The target was an SRPBCC domain-containing protein from Ignavibacteriota, with this sequence: MYSINFCFDVSAGIDNVFQAISTASGLSRWWTPDVTIVPEVGSCAFINFGNRYQNTMHITECKSPRSFGWICVEGHEEWINTRFSFLLKALSQKETEVRFCQSNWKENSDFLARCSFHWGHYMISLKSYCETGVGSPFVE

The starting design was an 84-residue minibinder: MSRFLSDGDRRELEEEFRALLRKARRAFDRFRRNGSRDDLRKVFRYARRLMRLSRGDQRLLEIFLAFFREVVEARERARARRGR

Backbone model:
């Protein structure tokens, strides 16, 4: 099993970062504009990239403000059963460490490599959104 | 937005929700009987619409979430039987 990992610092308070990763208003500003979510364990998120890529997530971790995570239960075939996790650590009142992981990939595929590149962009987008209010979410 | 709907509009939304839930449960029942991945896909497509119809109505949202948990639990049991 393979994983995609990022670790970086964000110049924003941990509660602000947690809201960015766990709410439709946050996720839509740095990741994709087409998000529907109920952020509690046992519930779901619907995360779409245009009409072509539609994903359903089962939320398995939601411990505000420290951790948030889900499993893809329907969508892109290589995403199915992968686990997404965010772990947050307050470095100060104004600075947060973010650890992102997408784990349980079956293959070290070309699609994994492409997702790694795109996740790099979206982690920068998340950082920018939290620090400036402006992200760079998916556009068609 | 449901907070400002008339009683007639609320009844209409609830009727639409219940009709869709019946379709979703029929697809879910087929999945439970035969493990059909096409039916499970239909269930998740219906689930997206059910969640949207439940916005602003806590009772419908609770009904939807209970159904979604049933689906996920059944999916997990089916995965365990196949050794994945």
């Amino acid at each position: 099993m393979y994983s995609i990992n990022f670790c970086f610092d964000v110049s924003a308070g941990i509660d602000n970062v947690f809201q960015a990763i766990s709410t439709a208003s946050g996720l839509s500003r740095w990741w994709t504009p087409d998000v529907t979510i109920v952020p509690e364990v046992g519930s779901c998120a619907f995360i779409n990239f245009g009409n072509r890529y539609q994903n359903t997530m089962h939320i398995t971790e939601c411990k505000s403000p420290r951790s948030f995570g889900w499993i893809c239960v329907e969508g892109h075939e290589e995403w199915i059963n992968t686990r997404f996790s965010f772990l947050l650590k307050a470095l100060s009142q104004k600075e947060t460490e973010v650890r992102f992981c997408q784990s349980n990939w079956k293959e070290n595929s070309d699609f994994l490599a492409r997702c790694s590149f795109h996740w790099g962009h979206y982690m920068i987008s998340l950082k920018s959104y939290c620090e400036t209010g402006v992200g760079s979410p998916f556009v068609e | 937005m449901s907070r400002f709907l008339s009683d007639g509009d609320r009844r209409e939304l609830e009727e639409e929700f219940r009709a869709l839930l019946r379709k979703a449960r029929r697809a879910f029942d087929r999945f439970r009987r035969n493990g059909s991945r096409d039916d499970l896909r239909k269930v998740f497509r219906y689930a997206r619409r059910l969640m949207r119809l439940s916005r602003g109505d806590q009772r419908l949202l609770e009904i939807f979430l209970a159904f979604f948990r049933e689906v996920v639990e059944a999916r997990e049991r089916a995965r365990a039987r196949r050794g994945r």

The site lay mostly on the target's strands. The binder's second helix set M51 against a patch that included target T36, V38, C44 and F46, placed F44 over target T56, V73 and E74, and brought R37 and R41 to the acidic target residues E77 and E74. From the third helix, binder F64, L65, F68 and V72 covered the surface around target S43, C44 and H58, while binder R75 and R79 reached target N81.

All structures and outcomes described here were model predictions, not experimental results. Every swap was made in the binder, and each variant was compared with the running best, initially the starting design.

## Variant 1: positions 64 and 84

Much weaker binding was computed for F to Y at position 64 with R to L at position 84. Binder F64 had rested against target C44 and F46, whereas tyrosine kept only C44. Hydrogen bonds from binder R48 and R55 also disappeared. Position 84 lay outside the interface, so a poor fit for the added hydroxyl seemed the likelier cause.

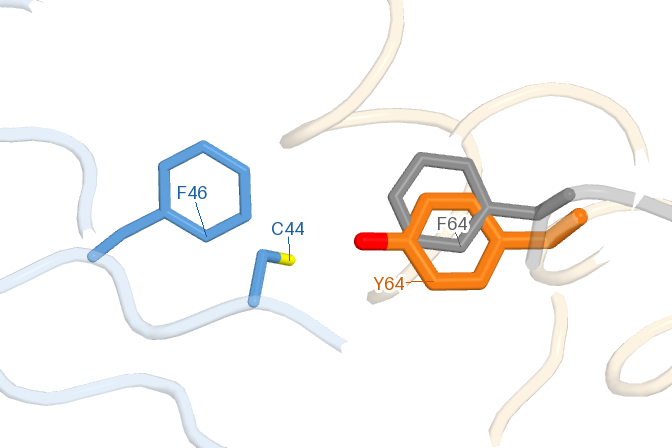
F to Y at position 64 beside target C44 and F46, with the old side chain gray, the new one orange and target residues blue. The close-ups each come from a single predicted structure, whose polar contacts are dashed; a bond that most other predictions lack is treated as absent in the text.

## Variant 2: positions 51 and 55

For M to L at position 51 with R to L at position 55, predicted binding was higher. Binder L51 retained target T36 and F46 but gave up methionine's contacts with target I37, V38 and C44. In the binder's loop, L55 only grazed the surface, and R52 took over hydrogen bonding to target T36. Leucine's lower flexibility may have helped, although the contacts did not clearly explain the gain. Both swaps were carried forward in the new running best.

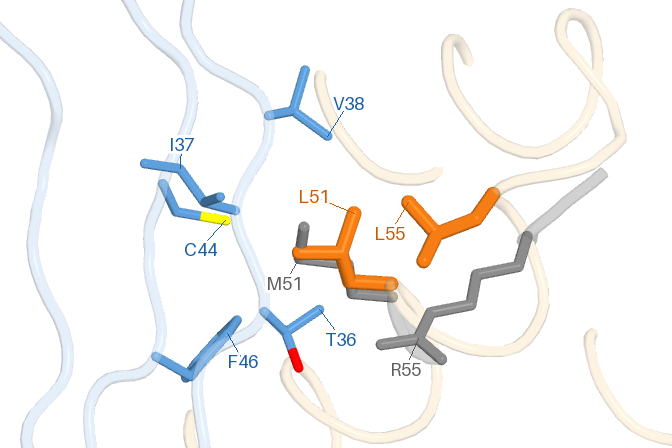
M to L at position 51 and R to L at position 55, with target T36, I37, V38, C44 and F46.

## Variant 3: positions 75 and 79

R to E at position 75 with R to A at position 79 counted as a loss in predicted binding. Binder R75 had lain against target V73 and hydrogen-bonded to its backbone and to target N81, which binder R79 also touched. Neither replacement engaged the target. Both are shorter than arginine, and neither side chain would ordinarily donate a hydrogen bond, which probably loosened this end of the third helix.

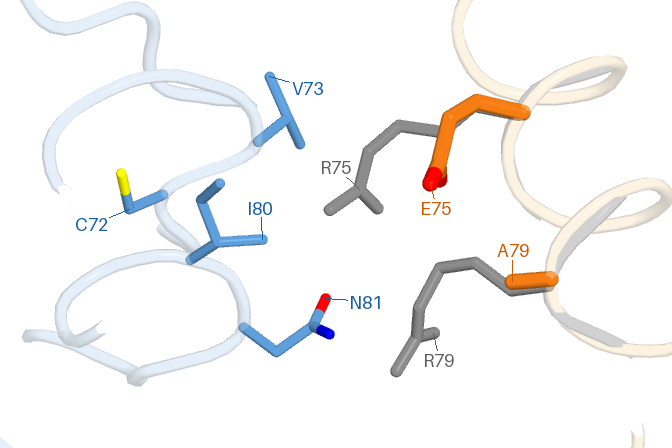
R to E at position 75 and R to A at position 79, near target V73 and N81.

## Variant 4: positions 37 and 55

R to S at position 37 with L to T at position 55 appeared highly detrimental to modelled binding. In the running best, binder R37 formed a salt bridge with target E74, which the short, neutral serine could not replace. Binder T55 lost only faint contacts with target T36 and V38, suggesting that the missing charge pair mattered more.

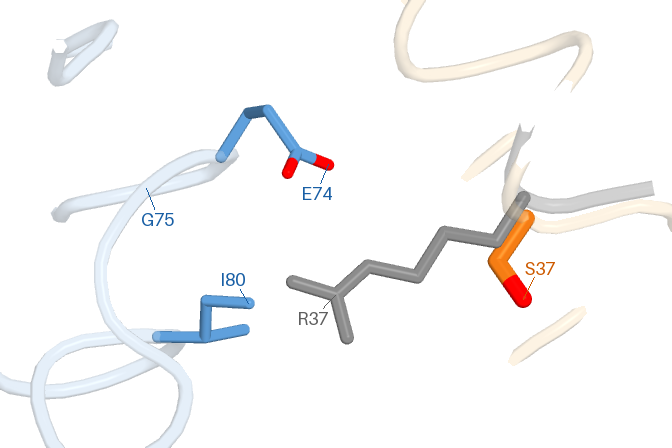
R to S at position 37, with target E74, G75 and I80.

## Variant 5: positions 63 and 65

The model returned severely impaired binding for I to E at position 63 with L to K at position 65. The binder could not be placed reliably, leaving its new contacts unknown. Previously, binder L65 had touched target S43, while binder I63 made no lasting contact. Charging two hydrophobic positions may have disturbed the interface, the binder's own helix packing, or both.

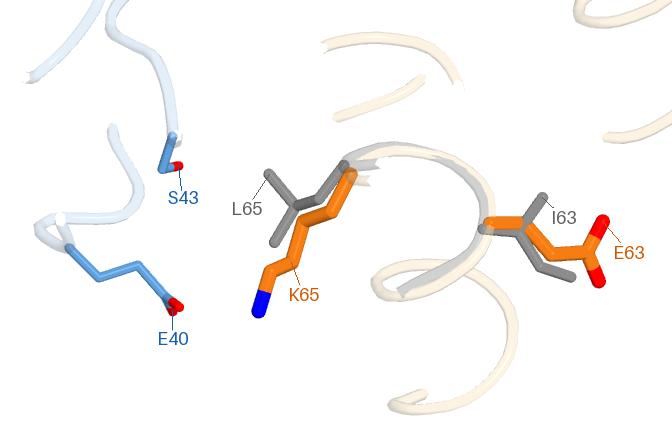
I to E at position 63 and L to K at position 65, overlaid on the earlier design's pose near target E40 and S43.

## Variant 6: positions 44 and 65

Far weaker binding was computed for F to Y at position 44 with L to A at position 65. Binder Y44 preserved the ring's contacts with target T56, V73 and E74, while binder A65 left target S43 and merely brushed G42. Burying a hydroxyl or losing leucine's bulk could each have been costly, and the two effects were not separated.

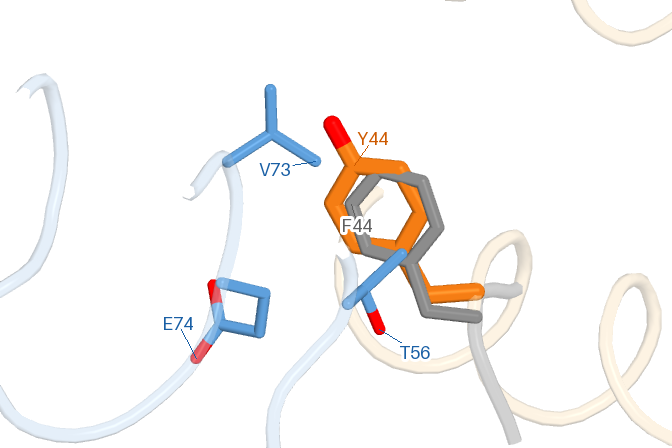
F to Y at position 44, with target T56, V73 and E74.

## Variant 7: positions 37 and 79

For R to I at position 37 with R to P at position 79, predicted binding was lower. Target E74 lost both its salt bridge to binder position 37 and its packing against binder R41. Binder P79 no longer reached target N81, and proline may also have distorted the helix end. As with serine, an uncharged residue at position 37 accompanied a decline.

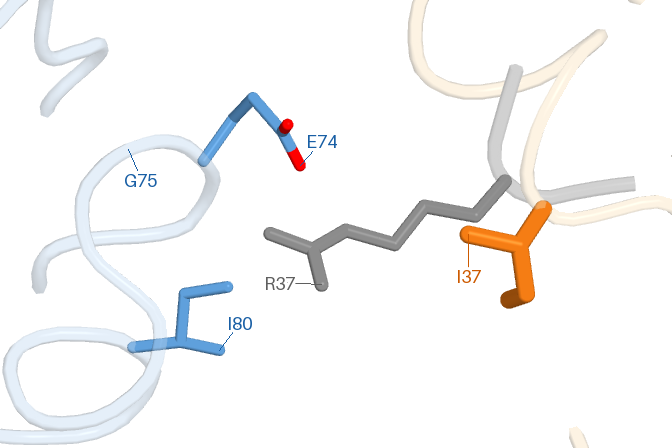
R to I at position 37, near target E74, G75 and I80.

## Variant 8: positions 55 and 72

L to Q at position 55 with V to I at position 72 rated as roughly neutral for predicted binding. The larger binder I72 kept target H58 and added V73, while binder Q55 only skimmed target T36. The added contact brought no evident net benefit, and neither swap was retained.

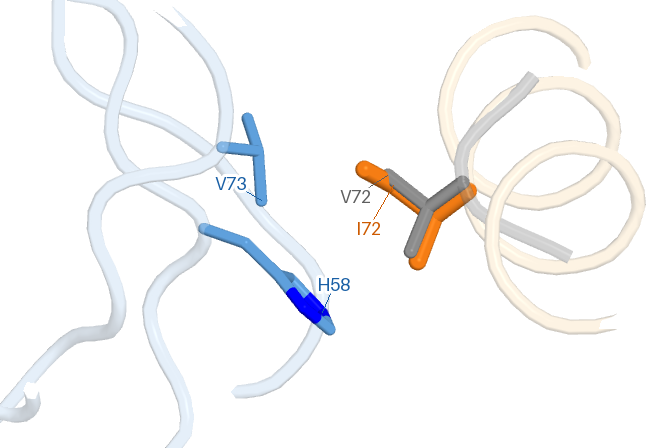
V to I at position 72, with target H58 and V73.

## Variant 9: positions 65 and 79

L to G at position 65 with R to K at position 79 appeared very harmful to computed binding. Binder K79 made a hydrogen bond to target N81, where arginine had simply rested, but binder G65 lost contact with target S43. Glycine offers little packing surface and tends to destabilize helices, which plausibly outweighed the new bond.

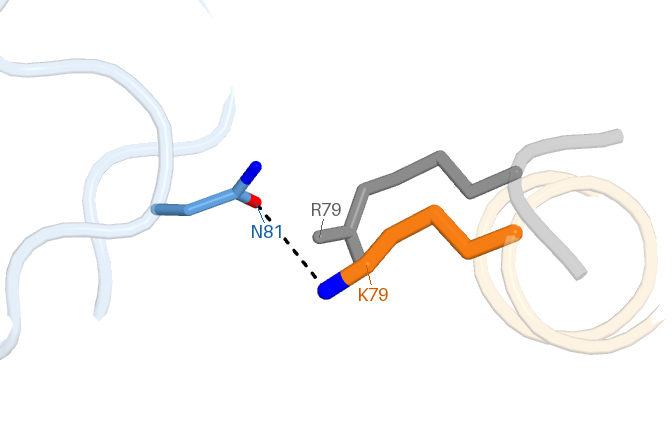
R to K at position 79, beside target N81.

## Variant 10: positions 51 and 72

Model output for L to S at position 51 with V to A at position 72 indicated greatly impaired binding. Binder S51 kept target F46 but lost T36, and binder A72 still met target H58. Some contacts formed elsewhere, but the salt bridges from binder R37 to target E74 and from binder R48 to target D34 broke. Shrinking both hydrophobic side chains may have changed how the helices sat.

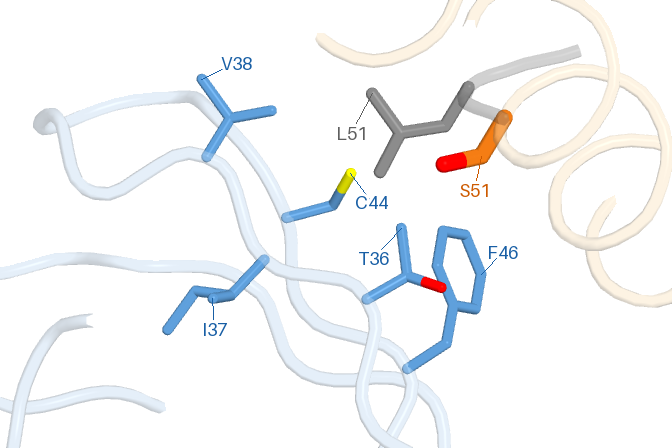
L to S at position 51, with target T36, I37, V38, C44 and F46.

## Variant 11: positions 37 and 61

Much weaker binding was calculated for R to Y at position 37 with L to R at position 61. Binder R61 met target V38 more fully than leucine had, but binder Y37 formed nothing in place of the salt bridge to target E74. This again suggested a need for positive charge at position 37, although arginine beside a nonpolar valine could also have carried a cost.

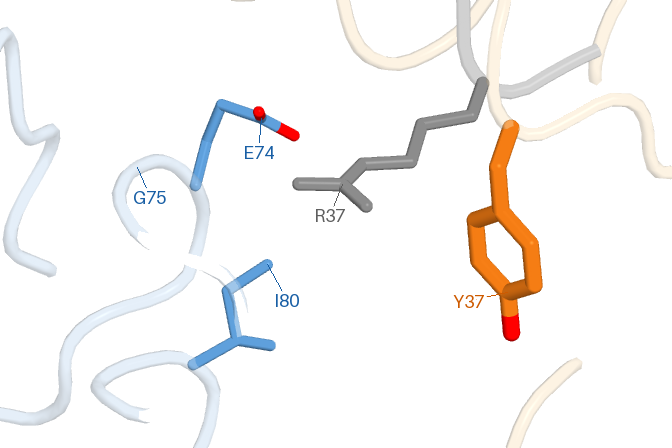
R to Y at position 37, alongside target E74, G75 and I80.

## Variant 12: positions 51 and 75

For L to R at position 51 with R to L at position 75, expected binding was far lower, and no dependable bound arrangement emerged. In the earlier pose, binder R51 would have brought a charge to the largely nonpolar patch around target F46. Binder L75 could not have supplied arginine's hydrogen bonds to target V73 and N81. Either change might have unseated the binder.

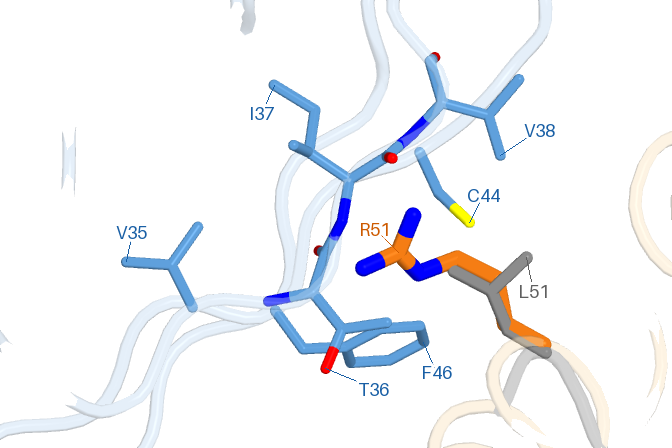
L to R at position 51, superimposed on the earlier design's pose near target T36, V38, C44 and F46.

## Variant 13: positions 48 and 75

R to T at position 48 with R to A at position 75 amounted to a large loss in predicted binding. Binder T48 still touched target F46 but lacked the salt bridge to target D34, and binder A75 reached neither target V73 nor N81. New packing by binder V72 and R79 apparently could not offset the removal of polar anchors from both helices.

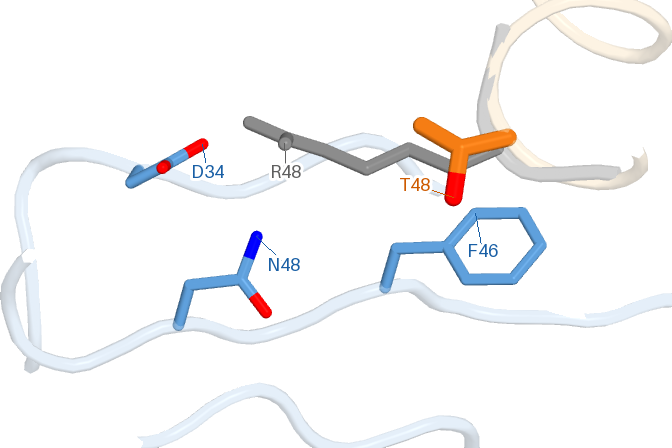
R to T at position 48, with target D34, F46 and N48.

## Variant 14: positions 44 and 48

F to I at position 44 with R to L at position 48 appeared unfavorable for modelled binding. Binder I44 held target T56 and E74 but lost V73. Binder L48 stayed on target F46 and exchanged the salt bridge to target D34 for contact with T36. The missing charge pair or isoleucine's branching close to the backbone could have contributed.

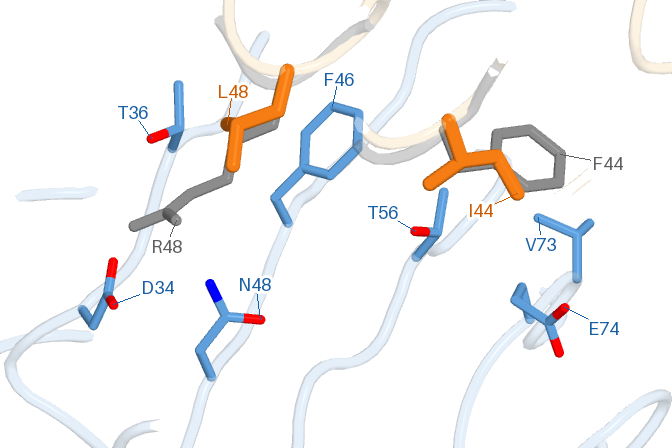
F to I at position 44 and R to L at position 48, with target D34, T36, F46, T56, V73 and E74.

## Variant 15: positions 41 and 64

The model indicated impaired binding for R to Q at position 41 with F to N at position 64. Binder Q41 remained against target E74, with a hydrogen bond replacing the salt bridge, while binder N64 lost target C44. Binder R52 also lost its links to target D34 and T36. Reduced charge attraction and reduced hydrophobic coverage were both plausible causes.

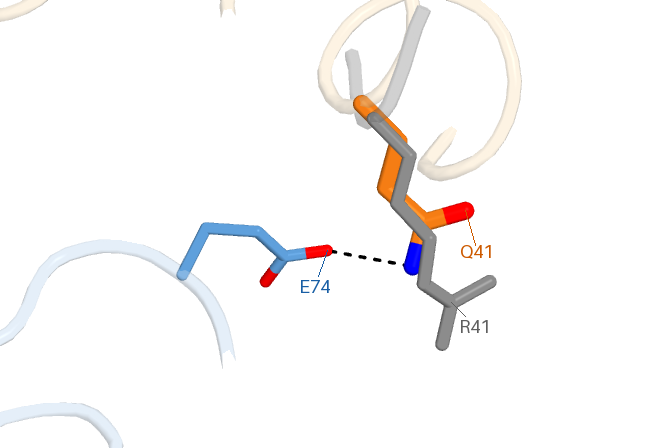
R to Q at position 41, beside target E74.

## Variant 16: positions 44 and 75

Tighter binding was computed for F to L at position 44 with R to W at position 75. Binder W75 kept the hydrogen bond to the backbone of target V73 and lay across target I71, V73 and N81, though it no longer hydrogen-bonded to N81. Binder L44 retained target T56 and E74 but released V73.

Tryptophan combines a hydrogen-bond donor with a broad ring, which probably suited this partly nonpolar surface, although its effect was not isolated. Both swaps joined those of variant 2 in the new running best.

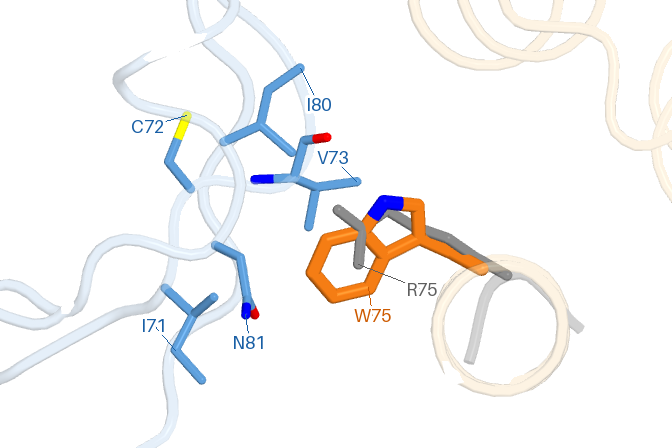
R to W at position 75, with target I71, C72, V73, I80 and N81.

## Variant 17: positions 48 and 78

For R to K at position 48 with A to I at position 78, predicted binding was essentially steady. Binder K48 reproduced arginine's salt bridge to target D34 and its contact with target F46, while binder position 78 stayed out of the interface. Either long, positive side chain therefore seemed adequate at position 48. The running best was unchanged.

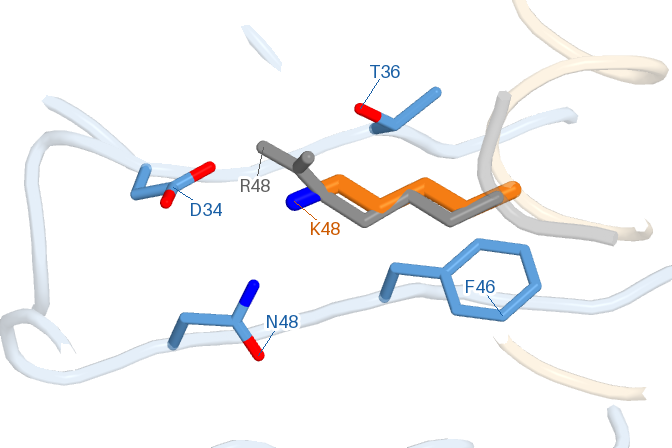
R to K at position 48, with target D34, T36, F46 and N48.

## Variant 18: positions 37 and 48

R to I at position 37 with R to Y at position 48 ranked as a major setback for predicted binding. The model found no trustworthy placement for the binder. In the running best, binder R37 had paired with target E74 and E77 and hydrogen-bonded to the backbone of target G75, while binder R48 paired with target D34. Removing both charges probably deprived the second helix of interactions that oriented it.

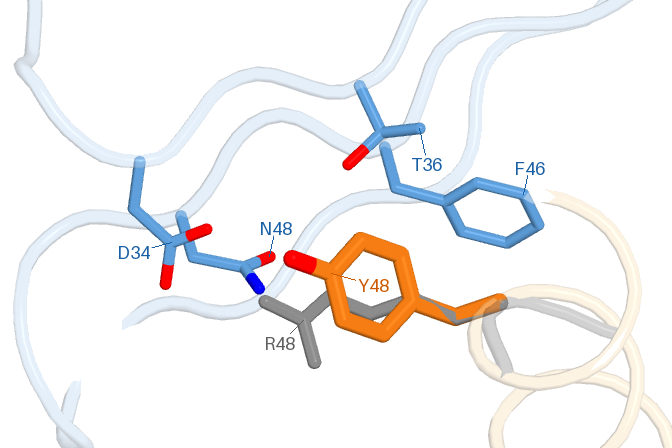
R to Y at position 48, overlaid on the earlier design's pose beside target D34, T36, F46 and N48.

## Variant 19: positions 44 and 51

L to F at position 44 with L to E at position 51 appeared strongly detrimental to computed binding. Binder F44 regained target V73, but binder W75 lost target I71 and binder F68 lost target T56. Binder E51 shifted from target T36 and F46 to V38 and C44, hydrogen-bonding to the latter's backbone. Because phenylalanine had been tolerated earlier, a charge in the nonpolar patch was the likelier problem, though a mismatch between binder F44 and W75 remained possible.

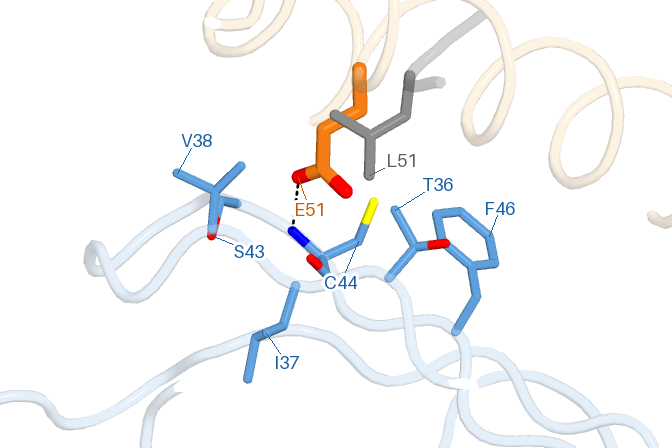
L to E at position 51, with target T36, V38, C44 and F46.

## The final design

Variant 16 was the best overall, with predicted binding far better than that of the start and a confidently modelled interface. It carried F to L at position 44, M to L at position 51, R to L at position 55 and R to W at position 75.

Its sequence was: MSRFLSDGDRRELEEEFRALLRKARRAFDRFRRNGSRDDLRKVLRYARRLLRLSLGDQRLLEIFLAFFREVVEAWERARARRGR

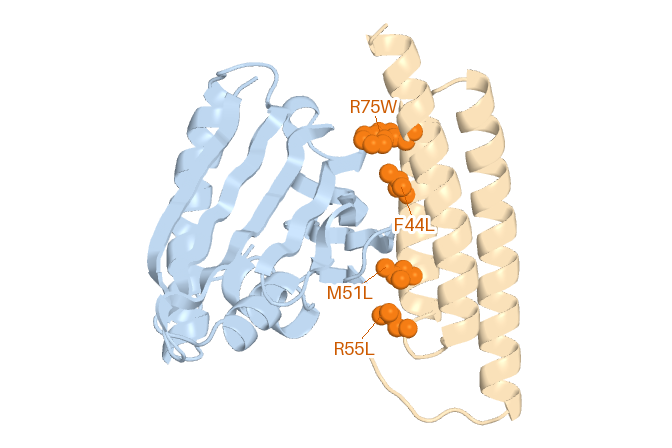
The whole final complex, with the target pale blue, the binder pale orange and side chains that differ from the start as orange spheres.

## What the predictions favored

Because swaps came in pairs, preferences at single positions were inferred. On the binder's second helix, the predictions favored long, positive side chains facing the target's acids: arginine at 37 and 41 near target E74 and E77, and arginine or lysine at 48 for target D34.

At the center, they favored hydrophobic bulk, with binder L44 against target T56, binder L51 against target T36 and F46, and binder F64, L65 and F68 around target S43 and C44, although F68 was never varied. Valine or isoleucine at binder position 72 suited target H58. At binder position 75, the preferred side chain was large and able to hydrogen-bond to the backbone of target V73, with tryptophan also covering target I71.

The predictions argued against removing the binder's positive charge at 37, 41 or 48, placing small polar or charged residues at 51, adding polarity at 64, shrinking or charging 65, and giving up the hydrogen-bond donor at 75.